# A minibinder against an autophagy-related protein from Brachionus

The starting design is a 63-residue minibinder that lays its second strand alongside a strand of its target, an autophagy-related protein from Brachionus.

Target sequence: MRIEYKEKNSLEKRLRDSQELLKKYPDRVPIVLEKRKNRSWNPFHHETNGLIELKNNKFLAPKDLTVGQFFHIVRKNLNLRPDEALYFFINNKMPLLTASLGSIYREEHDQDQFLYVLYSQEETFG

Starting design: VPALAPFRFSRDDLREIARRARESLDPSGRYLVGYQSPSRSDGIPVVFALTPEEFAELEAEVR

Structure prediction before any mutation:
């Protein structure tokens, strides 16, 4: 799984970033939100027709916010029509919409202390 | 509003948060809003889930 923030930044830098946020905002979950990126061998796959990438890929969210509530906010930021699908992936799994971000953070945060959430219009790589 | 205080938003920020929150009532009974201050180019979007009491306090503050 490709995560651009991890590719462009050392673990030491990512830890400095996350620890600064956790110190300033101890009641928040620090999230890196990125578009799920697939390598495609199909030259007819039109990536320009996919999701736009959000310009700012970090969020601070309340611990008691549910995945479903966060999902709703992300859909609004992406300007998705009601008939357009959106899926979240955390550690290669789709999270339960009713789970709180605080509970997911405790179990699924990265070693750099960010929670990585990937979004896609496709449920699988196909 | 205590939920907003750590972020030290300007009065203009608070007005915009209130404006967005007003139209954002969730089935949980809270107002869901994501906000990034436009005056800070490297500001991080912050998500708020305001109780009715917090929302009322915010609106009073920006009147």
């Amino acid at each position: 799984m490709r995560i651009e923030y991890k590719e462009k930044n050392s673990l030491e830098k990512r830890l400095r970033d996350s620890q600064e946020l956790l110190k300033k905002y101890p009641d928040r979950v620090p999230i890196v939100l990125e578009k799920r990126k697939n390598r495609s061998w199909n030259p007819f796959h039109h990536e320009t027709n996919g999701l736009i990438e959000l310009k700012n890929n970090k969020f601070l969210a309340p611990k008691d916010l549910t995945v479903g509530q966060f999902f709703h906010i992300v859909r609004k930021n992406l300007n998705l029509r009601p008939d357009e699908a959106l899926y979240f992936f955390i550690n290669n799994k789709m999270p339960l919409l009713t789970a709180s971000l605080g509970s997911i953070y405790r179990e699924e945060h990265d070693q750099d202390q960010f929670l990585y959430v990937l979004y896609s219009q496709e449920e699988t790589f196909g | 509003v205590p939920a907003l205080a750590p972020f030290r938003f300007s009065r203009d920020d608070l007005r915009e948060i209130a404006r967005r929150a007003r139209e954002s009532l969730d089935p949980s009974g809270r107002y869901l809003v994501g906000y990034q201050s436009p005056s800070r180019s490297d500001g991080i979007p912050v998500v708020f889930a305001l109780t009715p009491e917090e929302f009322a306090e915010l609106e009073a503050e920006v009147r």

Binder P45 and V47 make backbone hydrogen bonds with target L60, while binder I44 and V47 rest against largely nonpolar surfaces. Around them, binder D26 and S28 hydrogen-bond to target Q69, and binder R30 forms a salt bridge with target D64.

All structures here are models, and every effect on binding comes from computation rather than experiment. Each step makes one substitution in the template, the best design so far.

## The paired strand and outlying positions

Binder F48, on the second strand, lies against target R28. What does the added hydroxyl of F48Y do? It brings a large predicted loss. The tyrosine only grazes R28, and its polar tip may suit this site poorly.

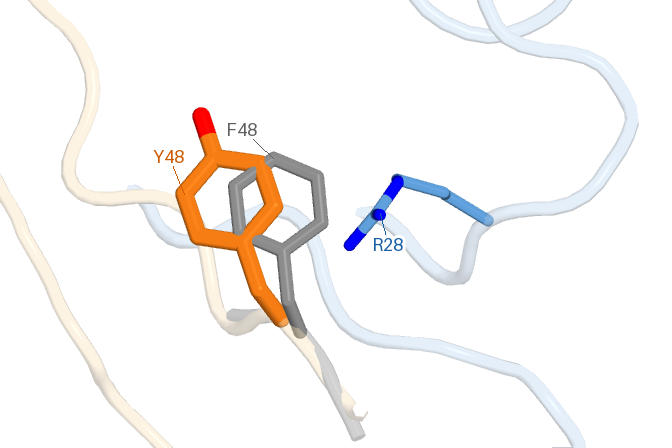
F48Y beside target R28, with the old side chain in gray, the new one in orange and target residues in blue. The close-ups each come from a single predicted structure, whose polar contacts are dashed; the text goes by what most predictions agree on, which may be fewer bonds.

On the same strand, V46 touches target L60. Is there room for a ring, as in V46Y? Predicted affinity falls. The tyrosine keeps L60 and both contacts and hydrogen-bonds to target Y25, so its bulk may cost more than those additions return.

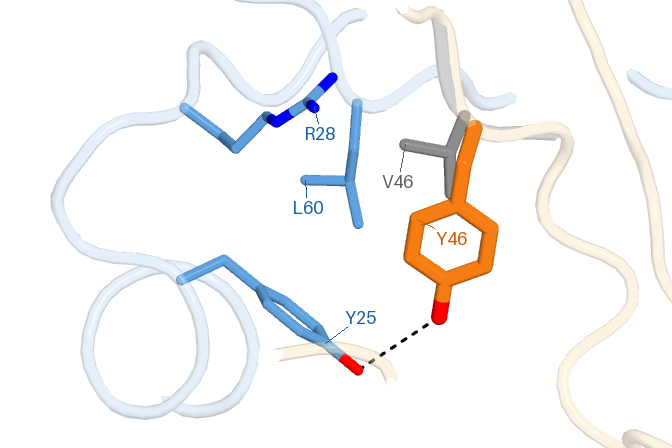
V46Y with target Y25, R28 and L60.

Binder I44, in the loop before that strand, nestles among target L21, K58, F59 and L60. How does the larger side chain of I44W fare? It is predicted to weaken binding. Tryptophan retains all four partners and reaches target F114, while binder P45 picks up target K58. The broad, rigid ring probably fits less comfortably than isoleucine.

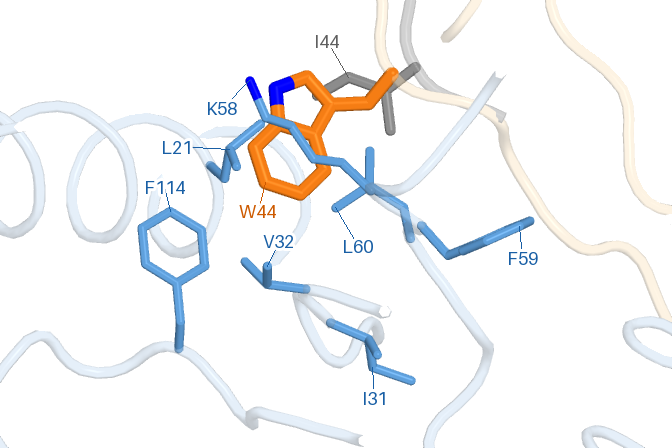
I44W among target L21, K58, F59, L60 and F114.

Binder R8 sits in a loop with no lasting target contact. What if R8G removes its side chain? Predicted affinity is essentially unchanged, and the template stays. Glycine makes no lasting contact either.

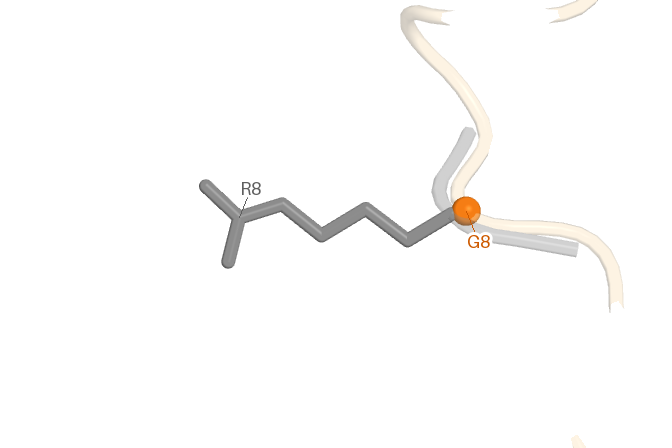
R8G, with no target residue near enough to draw.

Can the site around binder I44, lined by target L21 and F59, take the polar amide of I44Q? The predicted loss is large, and the model cannot place the binder reliably. Burying an amide among greasy groups would sacrifice its hydrogen bonds to water, a plausible cause.

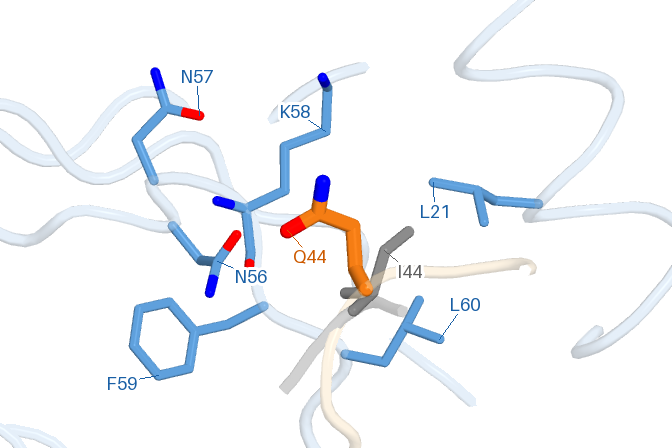
I44Q laid onto the earlier design's pose, near target L21, K58, F59 and L60.

Binder A49, on the second strand, just brushes target P62 and L65. What comes of enlarging it with A49Y? The variant is predicted to bind far more weakly, with no dependable binding arrangement. The space may be too tight for a ring.

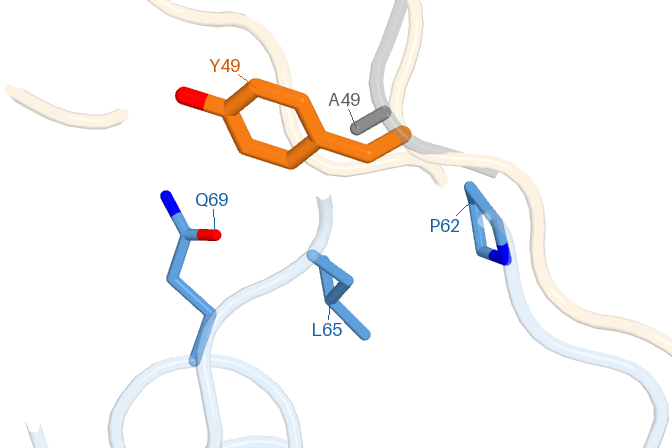
A49Y laid onto the earlier design's pose, near target P62, L65 and Q69.

In the binder's third helix, E61 has no persistent target partner. Does removing its charge with E61A matter? Predicted binding holds about level, so the template keeps glutamate. Alanine likewise stays out of the interface.

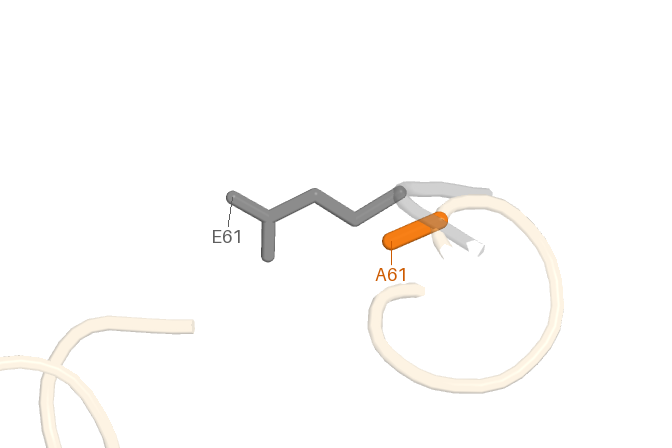
E61A, with no target residue near enough to draw.

## The surface around target D64 and Q69

Binder R30 reaches from a loop to pair with target D64. Can lysine do that job in R30K? Predicted affinity hardly moves, and arginine stays. Lysine preserves the salt bridge, suggesting that either positive group serves.

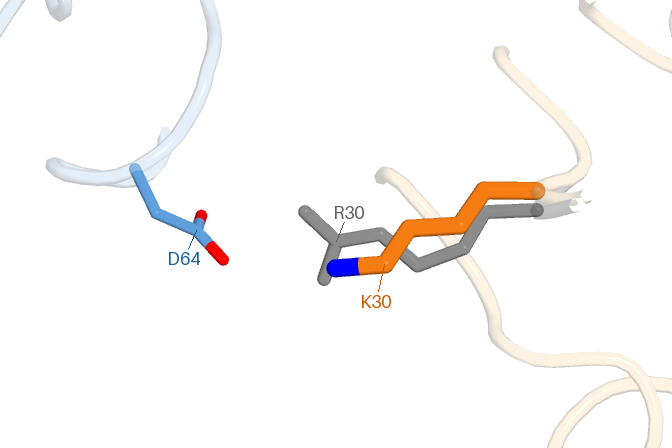
R30K with target D64.

On the binder's first strand, L32 leans on Q69 and I73 of a target helix. What does shifting its branch point with L32I do? It is predicted to strengthen binding, and I32 enters the template. Isoleucine keeps both partners and adds target L65. Branching near the backbone suits strands and probably fills this patch more snugly.

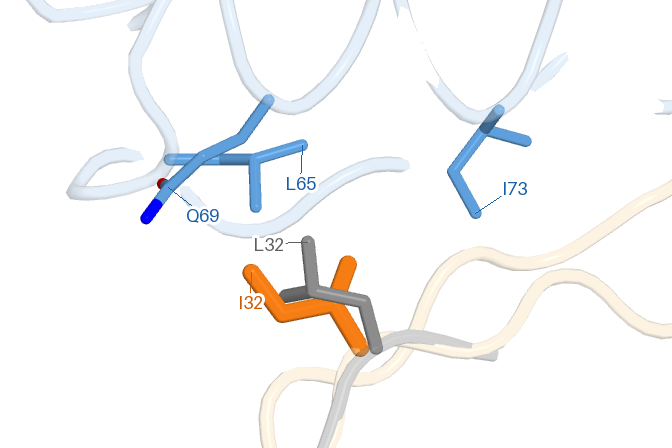
L32I with target L65, Q69 and I73.

In the preceding loop, binder D26 hydrogen-bonds to target Q69. How does the nonpolar swap D26V turn out? Predicted affinity falls sharply. Valine cannot make that bond and has no steady partner, while binder P6 loses contact with target Y25. The aspartate may both grip Q69 and help shape its loop.

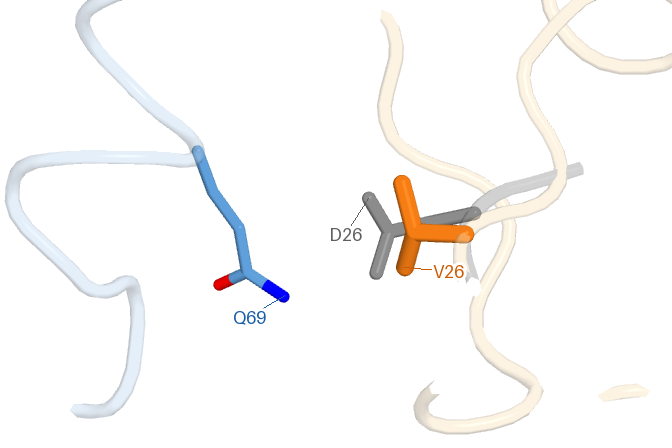
D26V near target Q69.

## Along the strand edge and its flanks

Binder F48 rests against the positively charged target R28. What happens when F48E offers an opposite charge? It is predicted to destabilize the complex, even though the salt bridge forms. Binder A3 gains a backbone hydrogen bond to R28 and binder P45 touches target K58, but binder V46 loses target L60. The ion pair may not repay the loss of nonpolar surface.

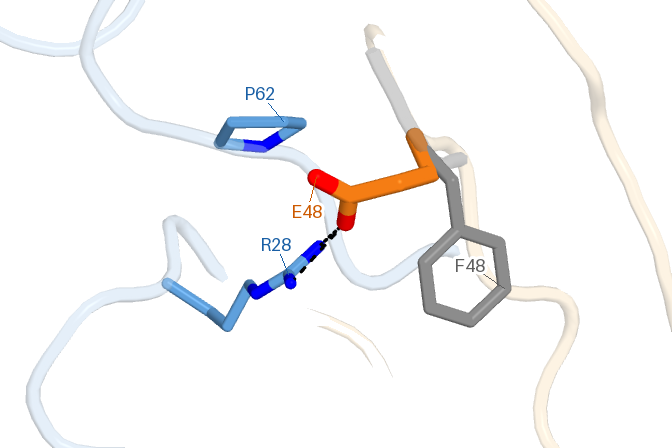
F48E with target R28 and P62.

Binder P45 contacts target N56 and F59 and shares a backbone hydrogen bond with target L60. What follows from P45D? The result is a predicted gain, and D45 joins I32 in the template. Aspartate keeps F59 and L60, adds a backbone hydrogen bond with target K58 and hydrogen-bonds to target N77. The N56 contact goes, as does that of binder V47 with target F70. Proline has no backbone NH, so supplying one probably lets the strand pairing extend.

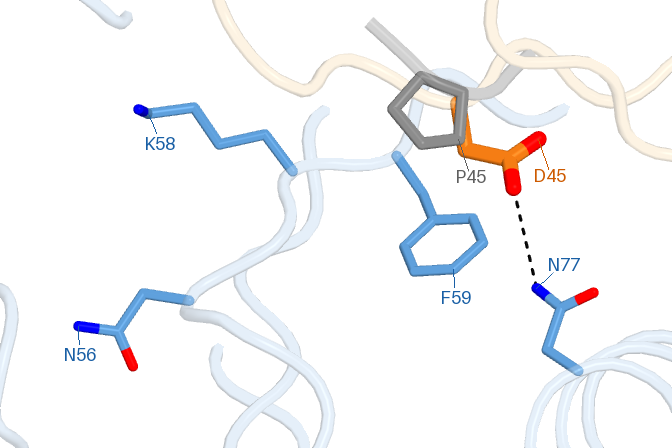
P45D with target N56, K58, F59 and N77.

Binder V47 hydrogen-bonds through its backbone to target R28 and L60, and its side chain meets target A61, P62 and I73. Can this spot accommodate V47R? The variant is predicted to bind much more weakly, and its placement becomes uncertain. A long, charged side chain is probably a poor match for this compact nonpolar site.

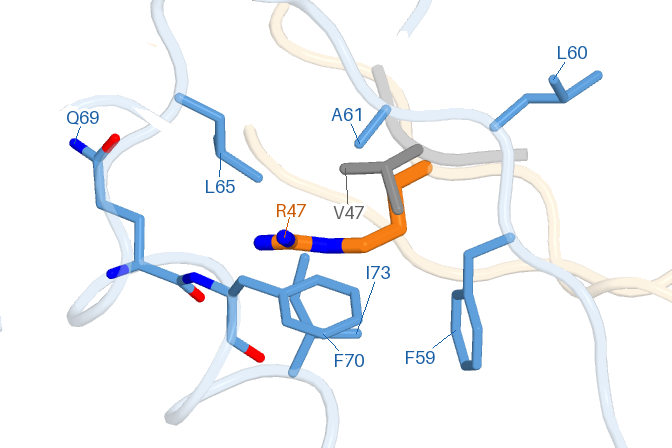
V47R laid onto the earlier design's pose, near target A61, L65, F70 and I73.

Binder R8 still has no steady target partner. What does R8G do in a template carrying I32 and D45? This time predicted affinity rises, and G8 is carried forward. Glycine gains no contact and binder P6 loses target Y25, so the contacts do not explain the result. The effect may depend on the surrounding sequence.

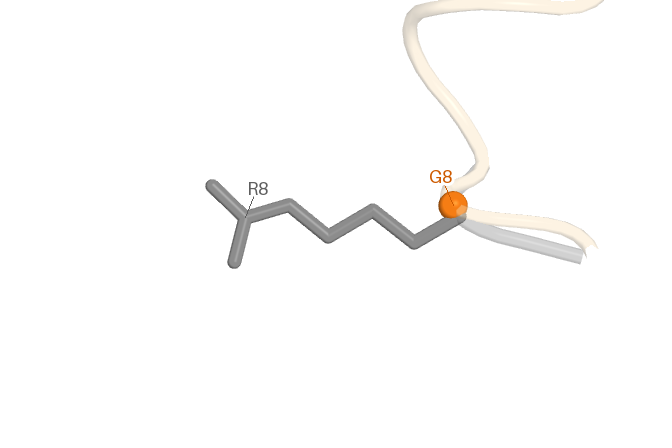
R8G in the updated template, with no target residue near enough to draw.

Binder F48 continues to lie against target R28. How does F48Y behave in this template? Again there is a large predicted loss. Tyrosine once more makes only glancing contact with R28, and the repeat supports the idea that the hydroxyl is unwelcome.

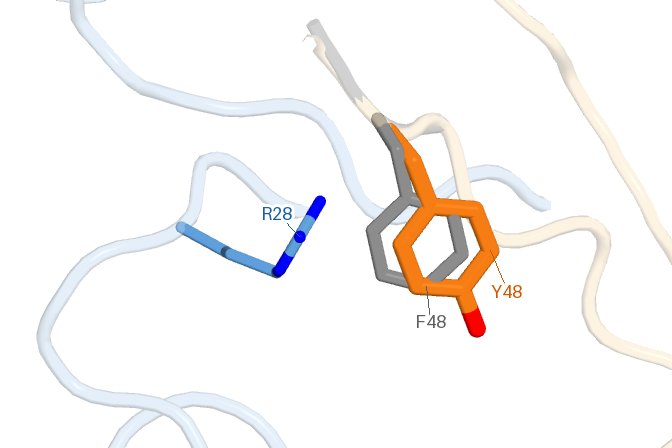
F48Y in the updated template, beside target R28.

Binder V46 now only skims target R28 and L60. What about a longer, flexible side chain, as in V46M? It is predicted to weaken binding. Methionine settles against target Y25 and L60, while binder R40 comes close to the similarly charged target K24. That repulsion may contribute, but both methionine and tyrosine fare worse here, suggesting a preference for small, strand-favoring valine.

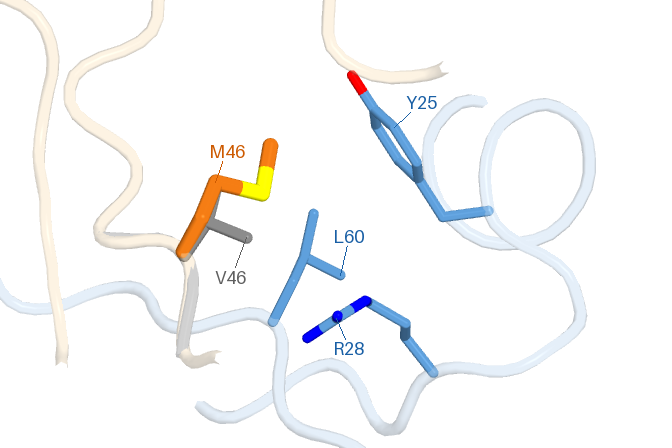
V46M with target Y25, R28 and L60.

Does binder F48 need its aromatic ring against target R28, or will F48I do? Predicted affinity stays about the same, and phenylalanine remains. Isoleucine scarcely reaches R28, though binder P6 regains target Y25 and binder V47 regains target F70. Tyrosine also loosens the R28 contact, so that alone cannot explain its predicted loss. Nonpolar character better fits all the variants here.

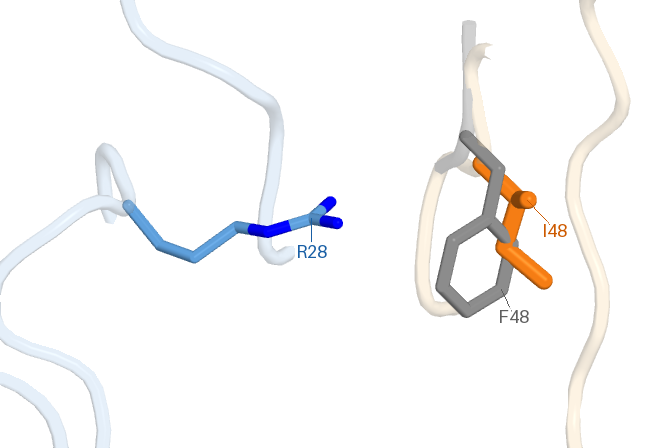
F48I beside target R28.

In the binder's second helix, E23 lightly touches target K76. What is the effect of E23P? Predicted affinity falls. Proline has no lasting contact, binder R22 approaches the positive K76, and binder I32 loses target Q69. Binder S24 gains a hydrogen bond to Q69 and binder V47 touches target L65, evidently without compensating. Proline probably distorts the helix and shifts its neighbors.

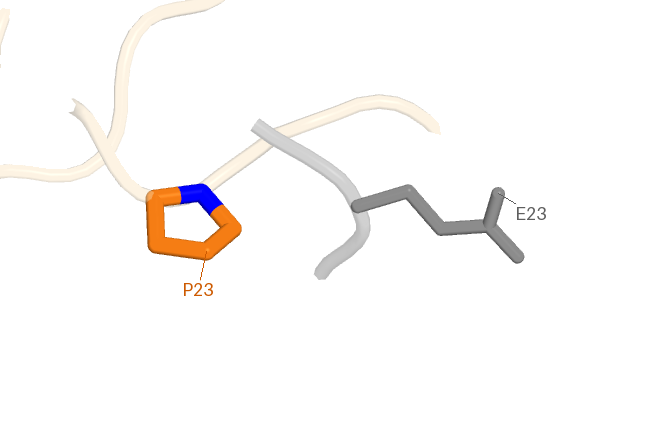
E23P with the old binder laid onto the new pose and no target residue near enough to draw.

## The whole interface

The best design carries R8G, L32I and P45D. It shows a large predicted gain over the start, and its interface is modelled with confidence.

Final design: VPALAPFGFSRDDLREIARRARESLDPSGRYIVGYQSPSRSDGIDVVFALTPEEFAELEAEVR

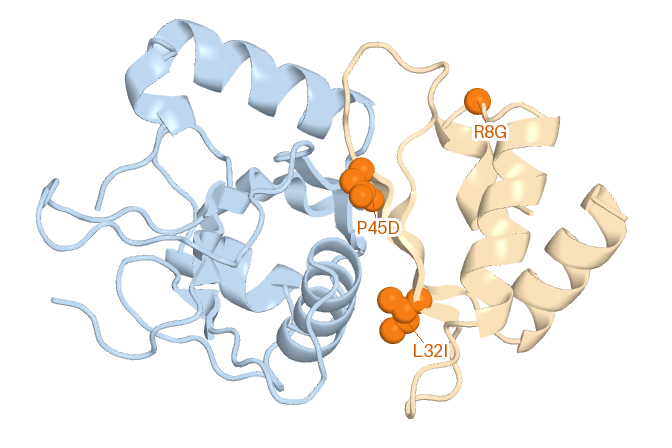
The final complex, with the target pale blue, the binder pale orange and side chains that differ from the start as orange spheres.

The predictions favor a binder strand paired with target K58 and L60, with a residue at binder position 45 that can donate a backbone hydrogen bond. Aspartate serves, although its bond to target N77 does not persist in the final model. Compact, branched nonpolar side chains carry the packing: binder I44 against target L21 and F59, binder V47 against target A61, P62 and I73, and binder I32 against target L65 and I73.

Around that core, the models favor keeping binder D26 to hydrogen-bond with target Q69, arginine or lysine at binder position 30 for target D64, and phenylalanine or isoleucine at binder position 48. Glycine at binder position 8 brings a predicted gain only in the later template.

They disfavor extra bulk at binder positions 44, 46 and 49, polar or charged side chains at 44, 47 and 48, and proline at 23. On this target, an added contact is no guarantee of tighter predicted binding.